# A minibinder along the strand edge of a Pseudomonadota peptidase

The binder covers an exposed strand of a peptidase from Pseudomonadota, where aromatic and positively charged side chains line the surface, together with parts of the neighbouring strands and an adjacent helix. All structures here are computed, and every gain, loss or neutral result is likewise an estimate, not a measurement.

Target sequence: MRKLLPLCFLIITKTVSADVSENLDYVYYTVNADPNDSLLSVLNKASPIKINNHTFHGLTKWYVKWNYRWFEQPDGRCKITKVTTTYTSSIKLPELTGADSAQEQAFNNYLTALRTHELGHYDIGKQAANVIDSGIASLPEMSSCKELEATANGLGYQILDEYKIKEKQYDADTGHGKTQGAWLGGGGSTTASAPP

Starting binder, 86 residues: MSIEKIDKLLELAKKDPEFLKEILQKVEEGTATDEELAVAQEMAESDEEARKVMERYKERREELRKEAAAKGEEFDSDIFFAKVFF

Predicted complex (target, then binder):
Amino acid sequence: MRKLLPLCFLIITKTVSADVSENLDYVYYTVNADPNDSLLSVLNKASPIKINNHTFHGLTKWYVKWNYRWFEQPDGRCKITKVTTTYTSSIKLPELTGADSAQEQAFNNYLTALRTHELGHYDIGKQAANVIDSGIASLPEMSSCKELEATANGLGYQILDEYKIKEKQYDADTGHGKTQGAWLGGGGSTTASAPP
Amino acid sequence: MSIEKIDKLLELAKKDPEFLKEILQKVEEGTATDEELAVAQEMAESDEEARKVMERYKERREELRKEAAAKGEEFDSDIFFAKVFF
């Protein structure tokens, strides 16, 4: 399959030139088990994630910042010479204490699925940051630095708006993690991950 | 840098005019952190003094850019950012 090698080199070249640094922090809240109460109930009581009168068990936040270095020619034309993009994210998840063996096993299974769902949000934001970095780095020289700045920042915010839509679709497609196994059962509506 | 730190700083700036004044003084002095500058820029959308401080900041940045261009040097843009919650 010789034709795949040239394409792979082009992709590698662009990813090597990308200067996206990333940081992911996990933040845990304590959930105390109760032998006389369900995991769902203790999670709902303990969770600090309250949005529009709904309780969620996991929350992903992400934050993108970018800046660029530019050079103005004597005639006013302006060109980007370097882009620096930083992707920062936090994932808030429950931590169970005081459970018996059966509750711990059920919680660990649930937490694994919930973490997988939240990492899906993380991956979407990471993709947005990469697209911003390469998009701004690929901009042509422009007639002024004012025009270049407006174009670069407009592109960055446009990409963020597109990825906000992808985030909402991800929650719709996964049922806020339910289709990935983030489900404790027991009737009623259970929503593991907070909506955008 | 921490999303929680920016959120905490912004909450304090909205509640406490003296805390906001301290941030704006740091912007004027050139000692503001990236987080503090982000907060000042956000507050400039609704607070008149923050708007004036950020306008002066942008003017100083443009003067520096022109000085770099006159020397044939590259210049670093301001930092741009957005936060997204899910």

The binder's tail runs alongside target residues Trp62 to Trp70, pairing with them through backbone hydrogen bonds. Its first helix rests near target Tyr63, and its fourth near Glu72. Each trial is compared with the reference, the best design so far, which is initially the starting binder.

## Trial 1

Mutating binder Glu74 to Lys reduces predicted binding. This loop glutamate forms a salt bridge with target Arg69, hydrogen-bonds to Thr81 and touches Phe71. Lysine keeps only contact with Arg69, and a positive charge probably suits that neighbour poorly.

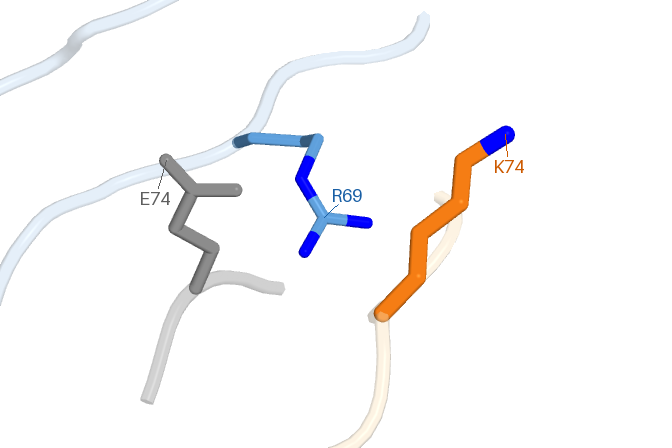
Glu74 to Lys beside target Arg69, with the old binder overlaid on the new pose and, as in all close-ups, the old side chain gray, the new one orange and target residues blue. The close-ups each come from a single predicted structure, whose polar contacts are dashed; the discussion ignores those that don't recur across predictions.

## Trial 2

With Ile79 to Asn and Phe85 to Glu in the binder's tail, predicted binding is essentially unchanged. Asn79 stays against target Lys65 and hydrogen-bonds to Asn67, while Glu85 adds a salt bridge to Lys61. These polar bonds may merely offset the hydrophobic contact given up. The reference stays.

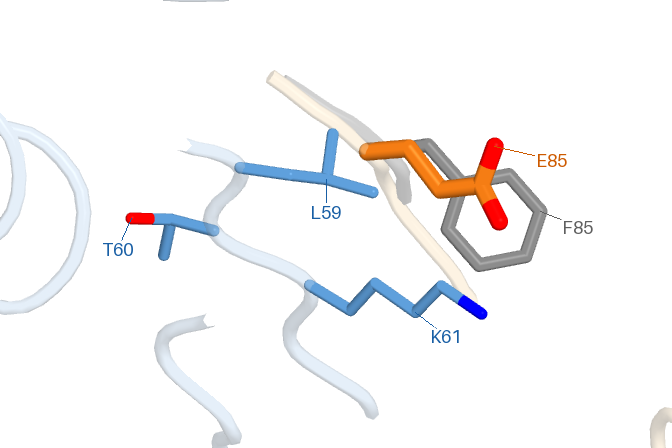
Phe85 to Glu near target Leu59, Thr60 and Lys61.

## Trial 3

Computed binding drops sharply when binder Arg65 to Ile is combined with Phe86 to Val. In the reference, Arg65 reaches from the fourth helix to target Trp70 and Cys145 and pairs with Glu72, whereas the terminal Phe86 only grazes Lys61. The mutant cannot be placed reliably on the target. Losing the arginine is a plausible cause, but the mutations are not separated.

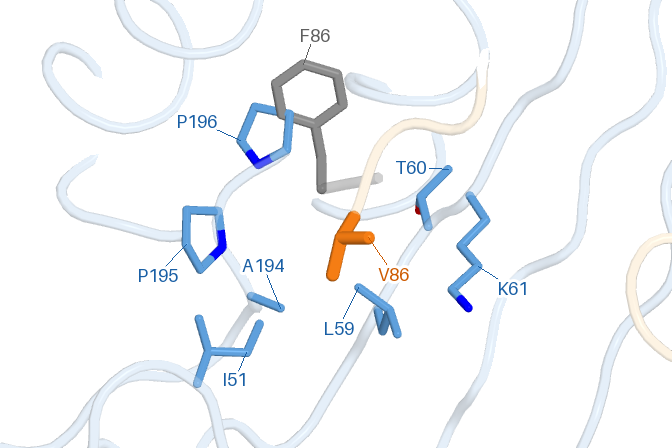
Phe86 to Val near target Lys61, Leu59 and Pro196.

## Trial 4

Binder Ile79 to Val together with Ala82 to Val sends computed binding down. Both valines keep their predecessors' contacts, including the backbone pairing of strand position 82 with target Val64. Nearby, however, binder Phe80 loses target Glu149, and Phe81 loses its backbone hydrogen bond to Tyr157. Extra bulk at 82 may nudge the strand away from the target helix.

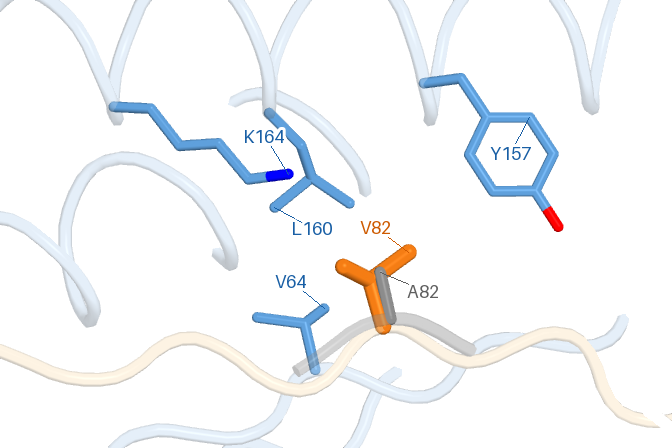
Ala82 to Val among target Val64, Tyr157, Leu160 and Lys164.

## Trial 5

Predicted binding is improved by binder Phe80 to Ile. This strand residue keeps its backbone pairing with target Trp66 and its contacts with Trp66 and Asn153, while trading Tyr68 and Glu149 for Tyr157. The branched, strand-favoring isoleucine may fit better between the target's strand and helix. The gain comes even though binder Asp78 approaches the like-charged Glu149 and Phe81 loses its hydrogen bond to Tyr157, so that bond appears dispensable. Ile80 enters the reference.

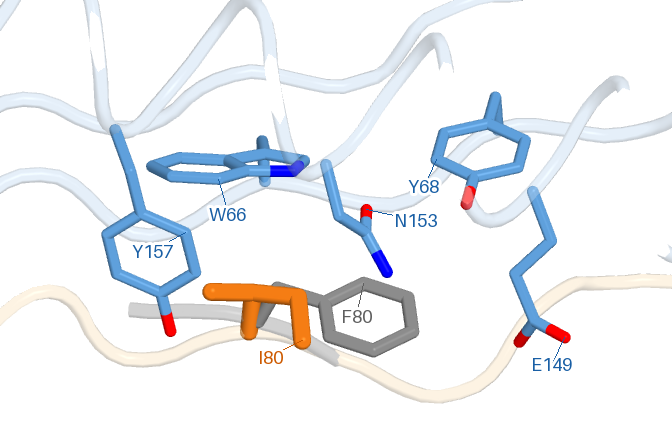
Phe80 to Ile among target Trp66, Tyr68, Glu149, Asn153 and Tyr157.

## Trial 6

Ala69 to Ser, in the binder's fourth helix, leaves predicted binding about level. Serine keeps the contact with target Glu72 and adds a hydrogen bond, which may be worth little where water competes for it. Ala69 is retained.

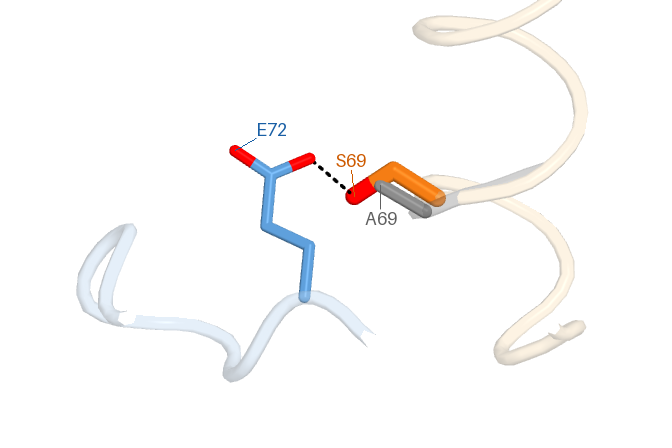
Ala69 to Ser beside target Glu72.

## Trial 7

Binder Ile6 to Val and Phe81 to Lys together greatly reduce predicted binding. Val6, in the first helix, scarcely reaches target Tyr63. Lys81 regains the backbone hydrogen bond to Tyr157, but gives up the ring's contacts with Tyr63 and Lys65 and sets a positive charge near Lys65. Both the uncovered tyrosine and the repulsion could contribute.

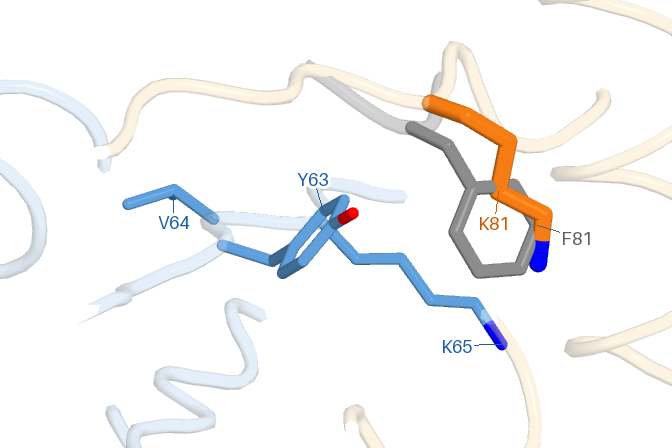
Phe81 to Lys beside target Tyr63, Val64 and Lys65.

## Trial 8

For binder Glu74 to Asp with Phe86 to Gly, computed binding goes down steeply. The shorter aspartate preserves the bonds to target Arg69 and Thr81 but no longer lies against Arg69 or Trp70. Phe86 has no stable partner here, and Gly86 just brushes target Pro196. These modest shifts do not explain so large a drop.

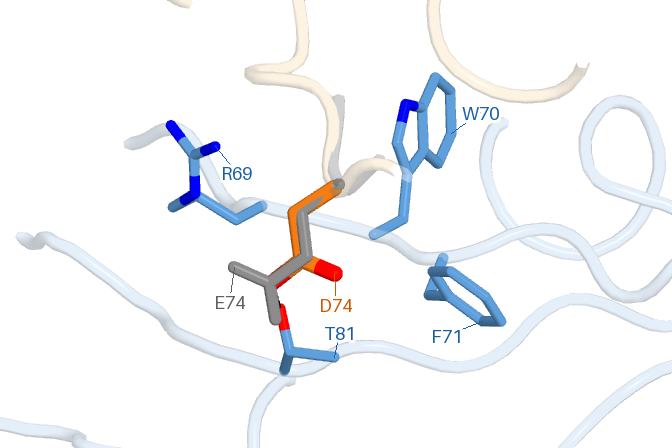
Glu74 to Asp among target Arg69, Trp70, Phe71 and Thr81.

## Trial 9

Binder Phe75 to Tyr plus Phe85 to Trp makes little difference to predicted binding. Tyr75 keeps the backbone pairing with target Trp70, though the side-chain contact fades. Trp85 spreads over target Lys61, Trp62, Tyr63 and Pro196, where phenylalanine had only a slight hold. The broader contact brings no net benefit, and neither mutation is kept.

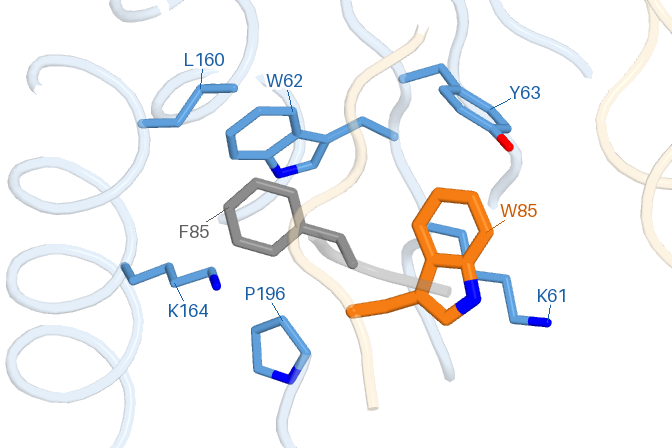
Phe85 to Trp near target Lys61, Trp62, Tyr63 and Pro196.

## Trial 10

Computed binding goes up with binder Ile3 to Val and Ile79 to Ser. Val3 leaves target Trp62 and reaches Ser90, while keeping Lys61, Tyr63, Thr88 and Ser89. Next to it, binder Glu4 gains contact with target Val27 and a hydrogen bond to Ser90, suggesting that the first helix settles differently. Ser79 keeps target Lys65 but lets go of Asn67. Either mutation could be responsible, and both join the reference.

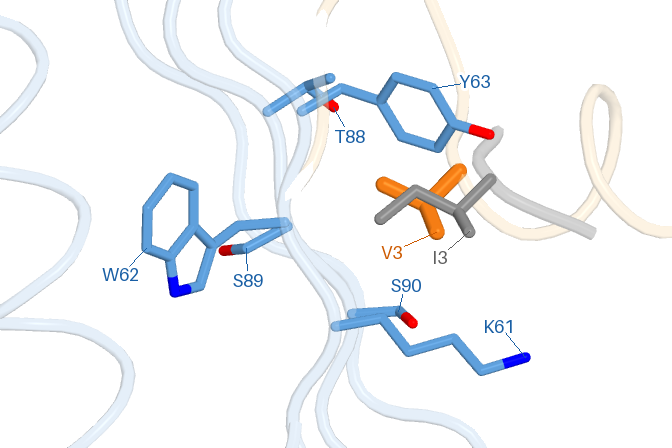
Ile3 to Val among target Lys61, Tyr63, Thr88, Ser89 and Ser90.

## Trial 11

Pairing binder Glu4 to Gln with Lys83 to Glu lowers predicted binding substantially. Gln4 still touches target Val27 but loses Ser90, hydrogen bond included. In the tail, Glu83 stays against target Tyr63 and gains a salt bridge to Lys61, while binder Ala82 loses target Trp66. The new charge pair does not rescue the design, and the size of the loss is not obvious from the contacts.

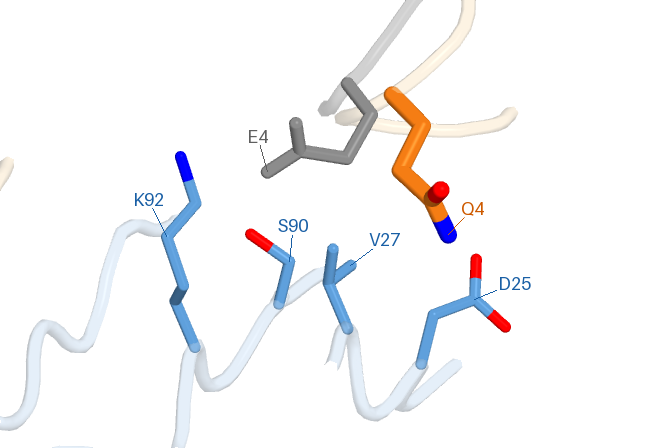
Glu4 to Gln near target Asp25, Val27, Ser90 and Lys92.

## Trial 12

Predicted binding is strongly reduced by binder Asp34 to Tyr with Ala82 to Met. Tyr34, in the third helix, still touches target Lys65 but cannot maintain the aspartate's salt bridge. Met82 meets target Tyr63 instead of Trp66 and loses the backbone pairing with Val64, as though it were too long to fit. Either loss could matter.

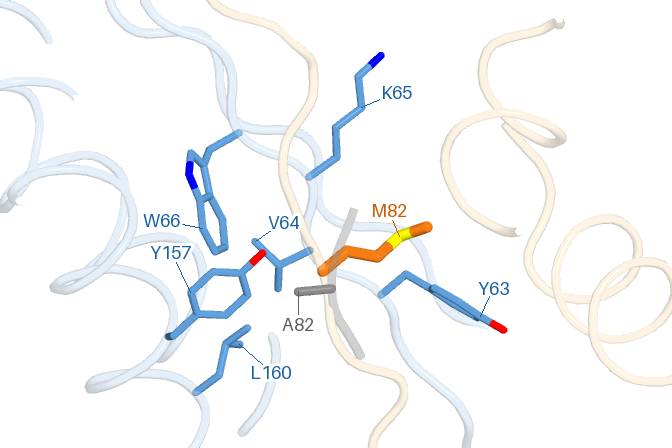
Ala82 to Met near target Tyr63, Val64, Trp66, Tyr157 and Leu160.

## Trial 13

On its own, binder Ile80 to Gly brings computed binding far down. The backbone still pairs with target Trp66, but side-chain contact with Trp66, Asn153 and Tyr157 disappears. Binder Ser77 also loses a hydrogen bond to the backbone of target Tyr68. Glycine probably leaves a gap and loosens the strand.

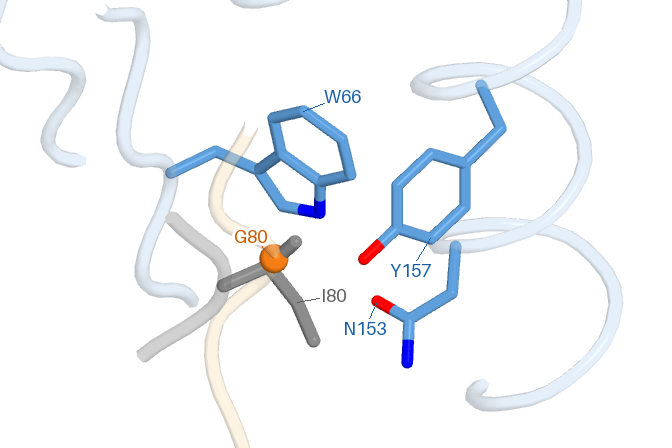
Ile80 to Gly beside target Trp66, Asn153 and Tyr157.

## Trial 14

Binder Ala82 to Phe causes a large fall in predicted binding. Pairing with target Val64 survives, but contact with Trp66 is lost, and binder Val84 parts from target Lys164. This single mutation supports the inference from the valine and methionine trials that position 82 has little spare room.

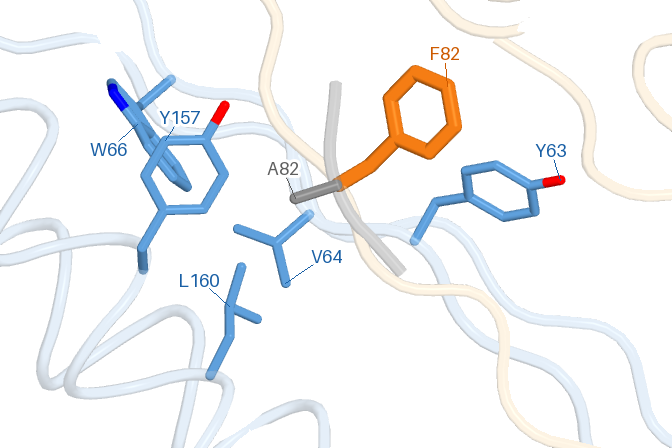
Ala82 to Phe among target Val64, Trp66, Tyr157 and Leu160.

## Trial 15

With binder Asp78 to Gln and Phe81 to Leu, predicted binding is improved. The neutral Gln78 removes a like-charge encounter with target Glu149 and touches the target only lightly. Leu81 lies against both Tyr63 and Lys65, whereas the reference's phenylalanine reaches only Lys65. New polar bonds link binder Asp7 to target Tyr63, Glu35 to Lys65, and Ser79 to Asn67. Charge relief and a better fit may both help, and both mutations are kept.

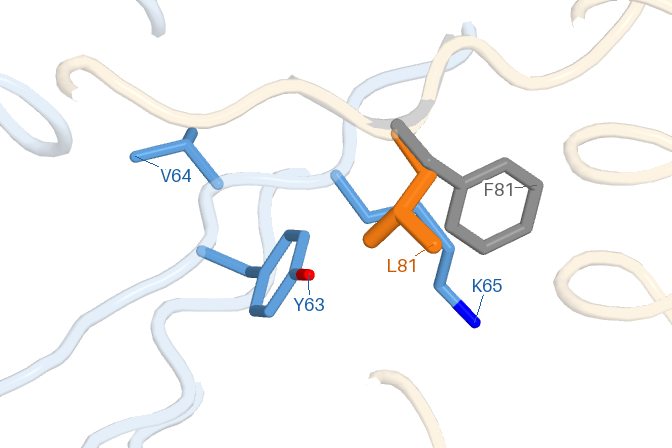
Phe81 to Leu beside target Tyr63, Val64 and Lys65.

## The resulting design

The best design carries Ile3 to Val, Asp78 to Gln, Ile79 to Ser, Phe80 to Ile and Phe81 to Leu. Its predicted binding is much improved over the start, and its interface is modelled with confidence.

Final binder: MSVEKIDKLLELAKKDPEFLKEILQKVEEGTATDEELAVAQEMAESDEEARKVMERYKERREELRKEAAAKGEEFDSQSILAKVFF

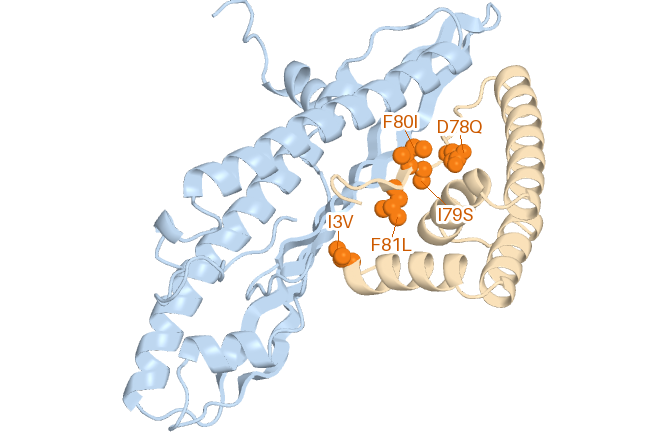
The final complex, with the target pale blue, the binder pale orange and side chains that differ from the start as orange spheres.

## What this target wants

The predictions favor a binder whose backbone pairs with target Val64, Trp66, Tyr68 and Trp70. Along that stretch, binder position 80 wants a branched hydrophobic side chain such as isoleucine, and 82 a small one such as alanine. Leucine at 81, with Val3 and Ile6, covers target Tyr63. Position 79 accepts small polar residues, while 85 tolerates varied chemistry.

Around this core, the favored design matches charges: binder Glu74 and Asp76 face target Arg69, Asp34 and Glu35 face Lys65, Asp7 faces Lys61, and Arg65 faces Glu72. It also keeps Glu4 and a neutral residue at 78, though neither is tested alone.

The predictions argue against bulk at 82, glycine at 80 and lysine at 74, and probably against lysine at 81. An added hydrogen bond or salt bridge is not by itself a sign of better predicted binding.